# A nanobody against the Fic protein, mutation by mutation

We began with a nanobody that sat against the bacterial cell filamentation protein Fic using all three CDR loops.

The nanobody: QWQLVESGGGLVQAGGSLRLSCTASGFTSGPFMTGWYRQTAGNEREWVALIRLLGRIYYADSVKGRFTISRDNAKNTVYLQMNSLKPEDTAVYYCTAVGPDEGGSYRNYWGQGTPVTVSS

The target: MSDKPAGEILLYETEDGHTRVECRFVDETIWLSQSLIAELFGVSVKTANEHLKNIYDSGELRPEATIRKFRIVQMEGKRQVARNIDHYNLEAKQLKGLRNEA

In silico complex, binder last:
């Protein structure tokens, strides 16, 4: 019997405590937003966006199978703001050019 | 393939300290994230501490200032130093990691858990 539920989401806050960045698991696969990719690899969101654009422009991945929107609730001041944010189902080879690890 | 092995749990008096260890094997590259969750009787598993690939560290509010997460990359081991323990810290502590399998797919991995009991 499985000890862990499928699709568990790891939630954590940024250093300022007002924005949550989520690592989503759906069907035991990970889904990453552009902002989480940027934070994980220490690059700008612009750099993460350009990397993703190159992947899809080259046809390496199909958007319909690897992009999904998830609803993200963020605090902006005292108000909660919900946005539908694109998340990407990527493998290590798609992220290779962004790695800073040895 | 991937295994996370926890150690260091046990019985300790309130105000005491414990150090939990989690050794990973089977990884070919460092995980995006590794950290600790805990589960108390009758409750859902809750997040305790997280260390990201580039070393950024986050703590749940309930443990800030008392718990310290650290990592030894040469040993593929992450530690949770738990100081000033309180009875409410009594739980089963689980190590978790997010990293790629041999095929390059990212997965969320869990240890079997190590029980910690803090007596008053």
């Amino acid at each position: 019997m499985s000890d862990k539920p499928a699709g568990e989401i790891l939630l954590y806050e940024t250093e300022d405590g007002h924005t949550r960045v989520e690592c989503r698991f759906v069907d035991e696969t990970i889904w990453l937003s552009q902002s989480l990719i940027a934070e994980l690899f220490g690059v700008s969101v612009k750099t993460a966006n350009e990397h993703l654009k190159n992947i899809y422009d080259s046809g390496e991945l199909r958007p319909e199978a690897t992009i999904r929107k998830f609803r993200i609730v963020q605090m902006e001041g005292k108000r909660q703001v919900a946005r539908n944010i694109d998340h990407y189902n990527l493998e290590a080879k798609q992220l290779k050019g962004l790695r800073n690890e040895a | 393939q991937w295994q996370l092995v926890e150690s260091g749990g046990g019985l300790v008096q309130a105000g005491g300290s414990l150090r939990l260890s989690c050794t990973a094997s089977g990884f070919t590259s460092g995980p995006f994230m590794t950290g600790w969750y805990r589960q108390t009787a009758g409750n859902e598993r809750e997040w305790v501490a997280l260390i990201r690939l580039l070393g950024r560290i986050y703590y749940a509010d309930s443990v800030k200032g008392r718990f310290t997460i650290s990592r030894d990359n040469a040993k593929n081991t992450v530690y949770l130093q738990m100081n000033s323990l309180k009875p409410e810290d009594t739980a089963v502590y689980y190590c978790t990691a997010v990293g790629p399998d041999e095929g390059g797919s990212y997965r969320n991995y869990w240890g079997q858990g190590t029980p910690v009991t803090v007596s008053s």

Every structure and outcome here came from computation, with nothing measured. Numbering runs sequentially along each chain rather than by an antibody scheme.

The binder's F32 (CDR1) and L54 (CDR2) lay on the target's helical L40 and F41, while its R52 formed a salt bridge with target E39. In CDR3, Y106 nestled against target I30, E91, A92 and L95, G104 hydrogen-bonded to target A92, and V98 and N108 covered target F25.

Each trial modified the best design so far, which we'll call the incumbent.

## Trial 1: L54S + R56K + N108Q

Under L54S + R56K + N108Q, predicted affinity moved downward. L54 had covered target L40 and F41, N108 had met target F25, and R56 in CDR2 had no steady partner. The variant could not be placed reliably, and this trial alone could not apportion blame.

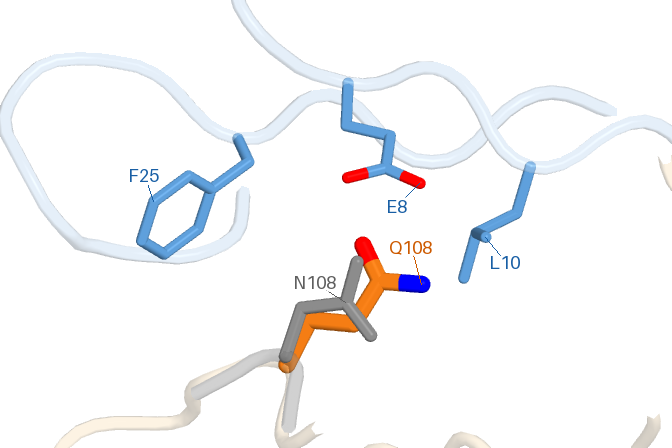
N108Q beside target E8, L10 and F25, with the old side chain gray, the new one orange and target residues blue. These views use one predicted model apiece and draw its polar contacts as dashes; only those that persist from model to model count as bonds in the text.

## Trial 2: R56P + N108R

The computed consequence of R56P + N108R was a loss. Proline restricts the backbone, and arginine brought bulk and charge to the position beside target F25. Without a dependable pose, either remained a possible cause.

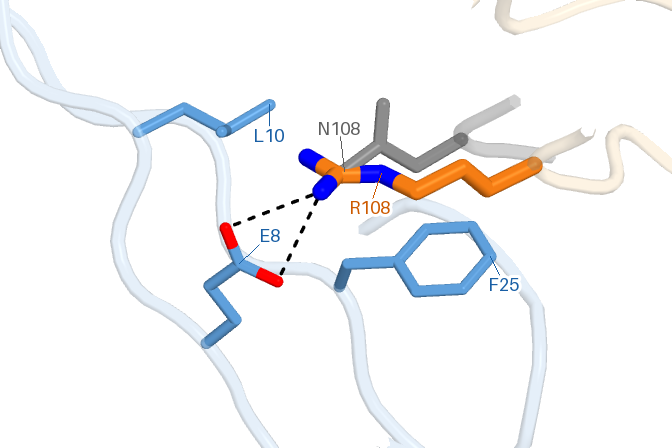
N108R with target E8, L10 and F25.

## Trial 3: L54S

L54S was evaluated alone, and the prediction was unfavorable. The variant found no convincing placement, suggesting that in this setting leucine's hydrophobic cover of target L40 and F41 mattered. The start remained the incumbent.

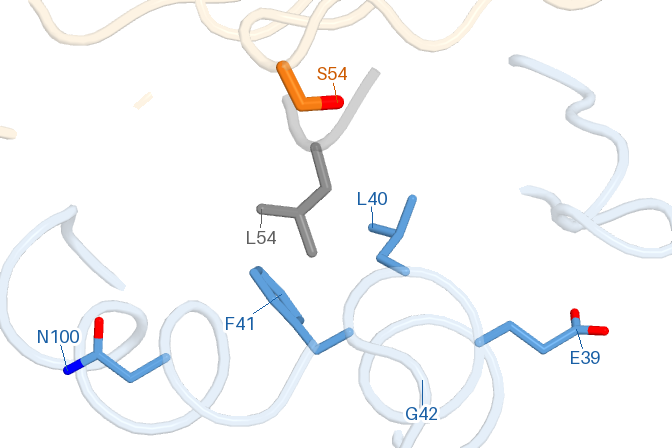
L54S near target E39, L40, F41 and G42.

## Trial 4: R52L + S105R

When R52L + S105R was modeled, the complex was stabilized, and both mutations were carried forward. In CDR2, L52 traded the salt bridge for packing against target E39 and L40. In CDR3, R105 lay against target E91, where serine had made a hydrogen bond.

Elsewhere, binder R56 took over the bridge to target E39, binder L53 reached target F41, and binder F32 reached target L32, although R107 lost its bond to the target's E28 backbone. Fuller hydrophobic cover may explain the gain, but neither mutation was tested alone.

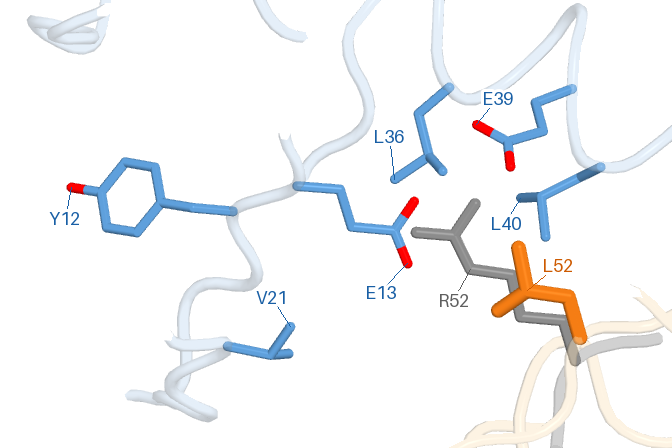
R52L among target V21, L36, E39 and L40.

## Trial 5: V98I

The model said V98I left the interface about as strong. Valine had only grazed target I30, whereas isoleucine pressed on both F25 and I30. Meanwhile, binder R107 swapped a salt bridge with target E28 for a bond to its backbone, perhaps offsetting the added packing. V98 stayed.

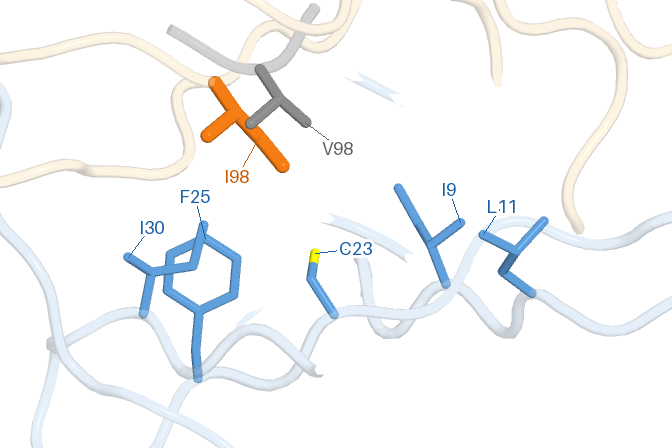
V98I facing target C23, F25 and I30.

## Trial 6: L54G + Y106F

Under L54G + Y106F, predicted affinity hardly moved, and the incumbent stood. G54 gave up leucine's packing on target L40, F41 and A102 but bonded backbone to backbone with L40, a possible compensation. F106 kept tyrosine's partners and added target L90.

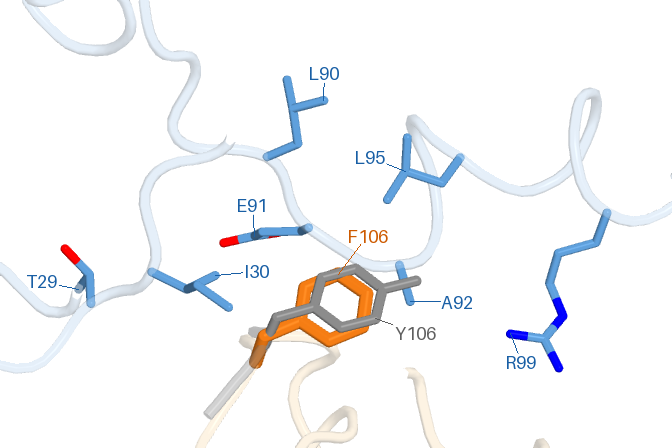
Y106F with target I30, L90, E91, A92 and L95.

## Trial 7: G104W

For complex formation, G104W meant a predicted loss. Glycine had shared a backbone hydrogen bond with target A92, and the tryptophan variant had no trustworthy pose. That close approach may require glycine's small size or flexibility.

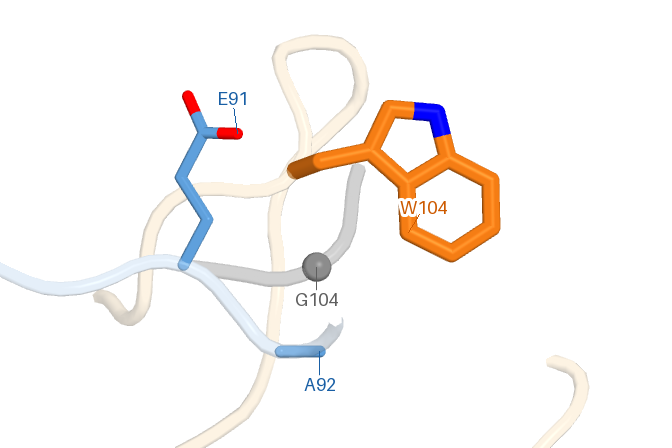
G104W beside target E91 and A92.

## Trial 8: V98M + R107D

On V98M + R107D, the computed call was unfavorable. V98 had brushed target I30, and R107 had formed a salt bridge with target E28. Aspartate might repel that glutamate, or methionine might crowd the target strands, but the structure was too uncertain to tell.

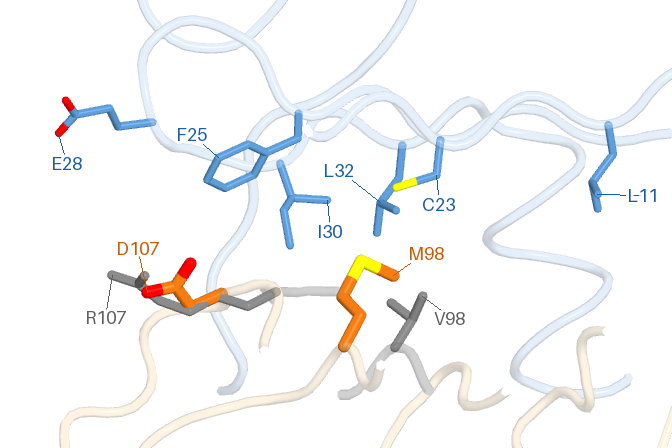
V98M + R107D near target F25, E28 and I30.

## Trial 9: F32L

With F32L, the modeled complex was stabilized, and this variant became the incumbent. The CDR1 phenylalanine had contacted target L32, L40, F41 and L95, while leucine kept only L40 and F41. Lost contacts do not explain a gain, though the smaller hydrophobic side chain may have fitted more comfortably.

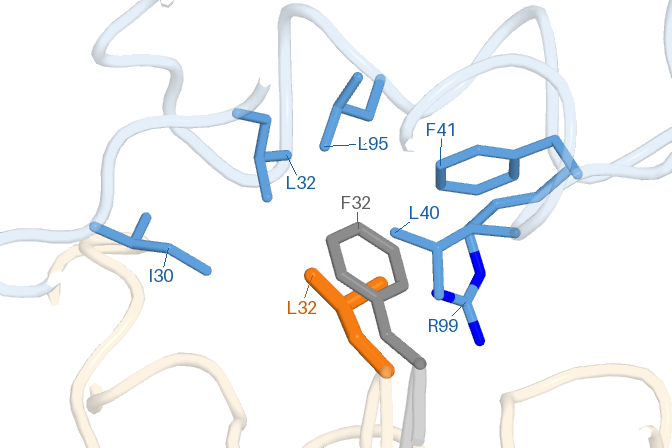
F32L among target L32, L40, F41 and L95.

## Trial 10: G30L + G103N + N108R

According to the model, G30L + G103N + N108R left binding much as it was. R108 kept target F25 and added packing and a salt bridge with target E8. L30 in CDR1 lost glycine's faint touch on target R99, and N103, like glycine, merely skimmed target E91. Despite the new bridge, none was kept.

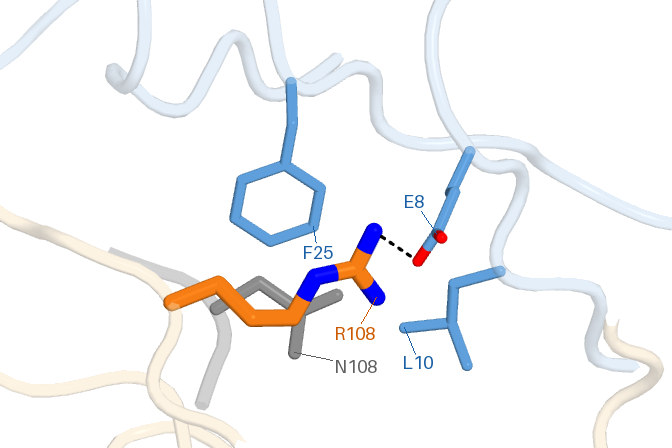
N108R alongside target E8, L10 and F25.

## Trial 11: R56A + Y106S

Under R56A + Y106S, predicted affinity fell sharply, and no reliable pose emerged. Alanine removed the charge that paired with target E39, and serine removed the ring lying on target I30, E91, A92 and L95. Losing that broad packing was a plausible cause, though not an isolated one.

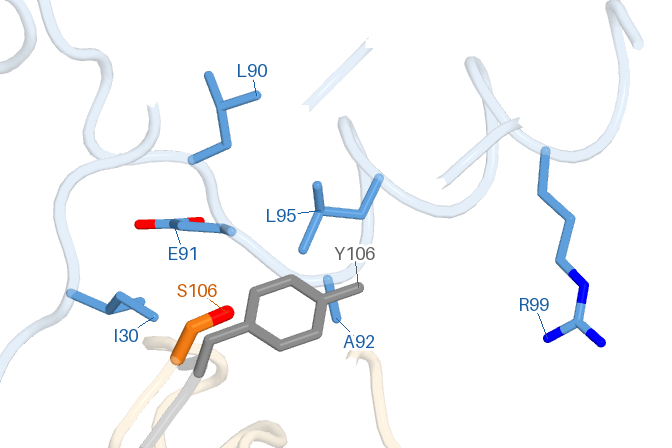
Y106S with target I30, E91, A92 and L95.

## Trial 12: R56N

R56N made essentially no difference to predicted binding and was not adopted. Asparagine replaced the salt bridge to target E39 with a hydrogen bond, so a positive charge here seemed dispensable. That turned suspicion for the previous loss toward Y106S.

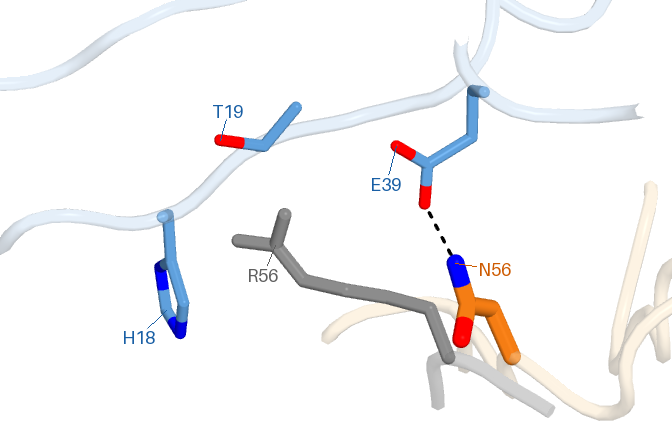
R56N near target H18, T19 and E39.

## Trial 13: V98A + N108R

V98A + N108R was evaluated next, and the prediction was neutral. Both positions still rested on target F25, suggesting that this patch accepted side chains of different sizes. The incumbent held.

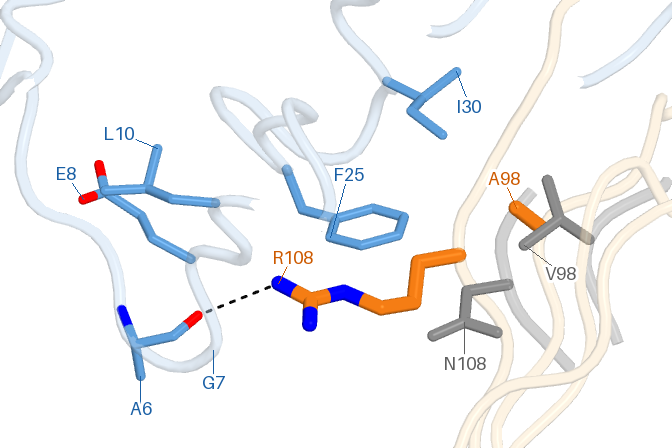
V98A + N108R around target E8, F25 and I30.

## Trial 14: Y106F

When Y106F was modeled alone, the complex was largely unaffected. Phenylalanine again preserved the packing on target I30, E91, A92 and L95 and added L90. Tyrosine stayed, but its hydroxyl apparently contributed little.

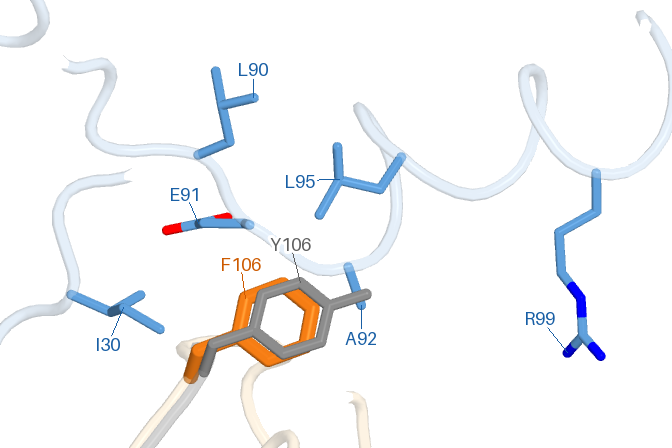
Y106F among target I30, L90, A92 and L95.

## Trial 15: R56Y + P100R + Y106L

The model said R56Y + P100R + Y106L greatly weakened the interface. The mutations removed the arginine paired with target E39, a rigid CDR3 proline resting on target A92, and the aromatic ring at binder position 106. The new contacts could not be established, nor the three effects separated.

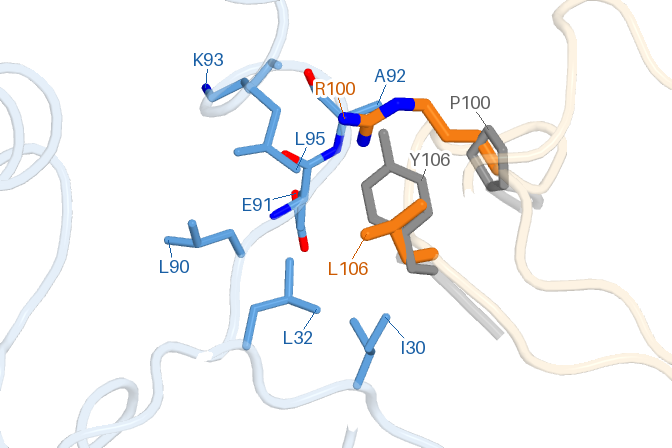
P100R + Y106L laid onto the earlier design's pose, with target I30, E91, A92 and L95.

## Trial 16: P100F + Y106K + R107F

Under P100F + Y106K + R107F, expected affinity dropped, and the binder shifted. F100 spread beyond proline's contact with target A92 to E91 and L95. K106 left those three residues, lying along target T29 and I30 and hydrogen-bonding to N89 and the L90 backbone.

F107 could not keep the salt bridge to target E28, and binder G104 lost its bond to target A92. The new contacts apparently failed to make up for the original CDR3 arrangement.

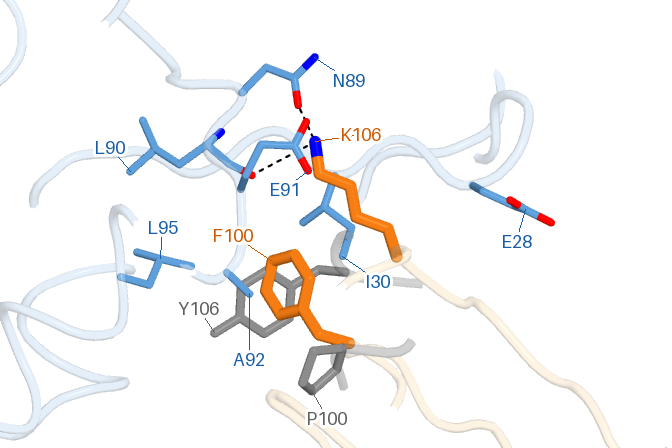
P100F + Y106K near target I30, N89, L90, A92 and L95.

## Trial 17: L54S + R56G + Y58N

The computed consequence of L54S + R56G + Y58N was a gain, and all three CDR2 mutations entered the incumbent. Where leucine had simply packed, S54 hydrogen-bonded to the backbones of target E39 and L40 while still touching F41. G56 gave up the salt bridge to target E39. N58 lost tyrosine's hydrogen bond to that glutamate and its packing on target V21, only brushing T19 and V21.

Recall that L54S alone had hurt the starting design. Smaller neighbors, or the mutations adopted since, may have let the loop settle against the target backbone.

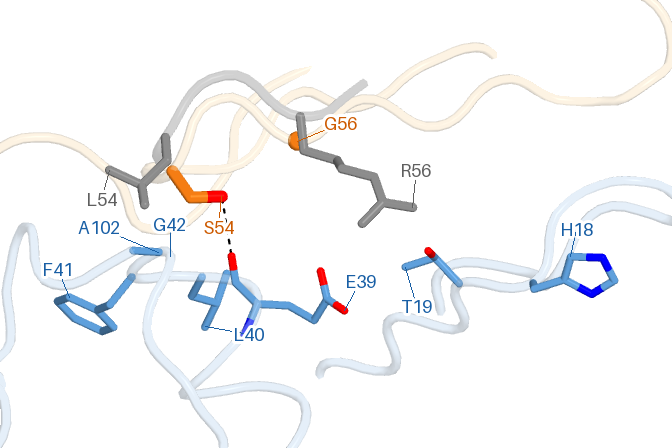
L54S + R56G beside target T19, E39, L40 and F41.

## Trial 18: Y106E + R107Y

For Y106E + R107Y, the prediction was strongly unfavorable. E106 retained target I30 and L95 but lost E91 and A92, while Y107 leaned on target E28, which arginine had only grazed in this incumbent. Putting a carboxylate against hydrophobic residues was probably costly, although Y106E was not tested alone.

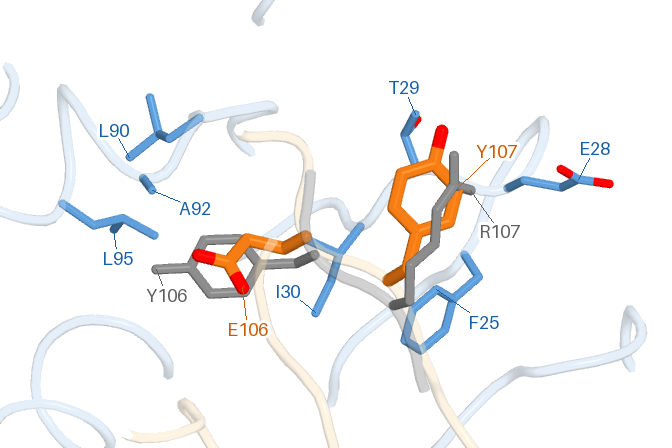
Y106E + R107Y with target E28, I30, A92 and L95.

## F32L + R52L + L54S + R56G + Y58N + S105R

The best design overall came from trial 17: QWQLVESGGGLVQAGGSLRLSCTASGFTSGPLMTGWYRQTAGNEREWVALILLSGGINYADSVKGRFTISRDNAKNTVYLQMNSLKPEDTAVYYCTAVGPDEGGRYRNYWGQGTPVTVSS

Its predicted binding ranked far above the start's, with moderate confidence in the modeled interface.

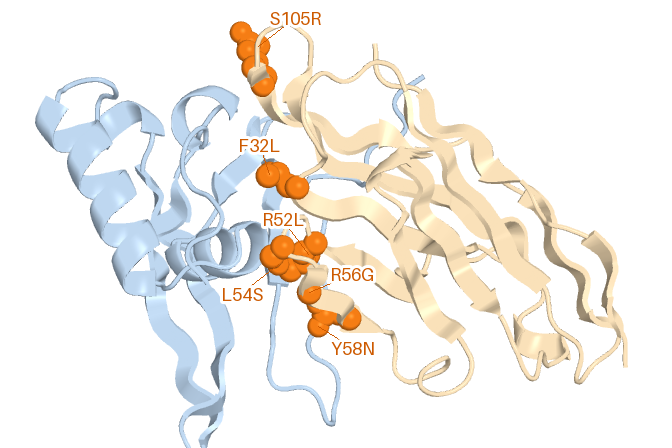
The whole final complex, with the target pale blue, the binder pale orange and side chains that differ from the start as orange spheres.

So what did this target want? In CDR3, the predictions favored tyrosine or phenylalanine at 106, against target I30, E91, A92 and L95, with glycine at 104 bonding to target A92. Binder positions 98 and 108, beside target F25, were more permissive, though extra contacts there brought no clear gain.

Around the target's L40 and F41, the predictions favored leucine at binder position 32, and leucine at 52 when it came with R105. Serine at 54, bonded to the target backbone, was favored in the company of G56 and N58, and a salt bridge to target E39 appeared optional.

They argued against tryptophan at 104, serine at 54 in the otherwise unchanged start, and the pairs R56P + N108R and V98M + R107D. Above all, they favored keeping the ring at 106: every variant with serine, leucine, lysine or glutamate there fared worse, usually far worse, although each carried other mutations too.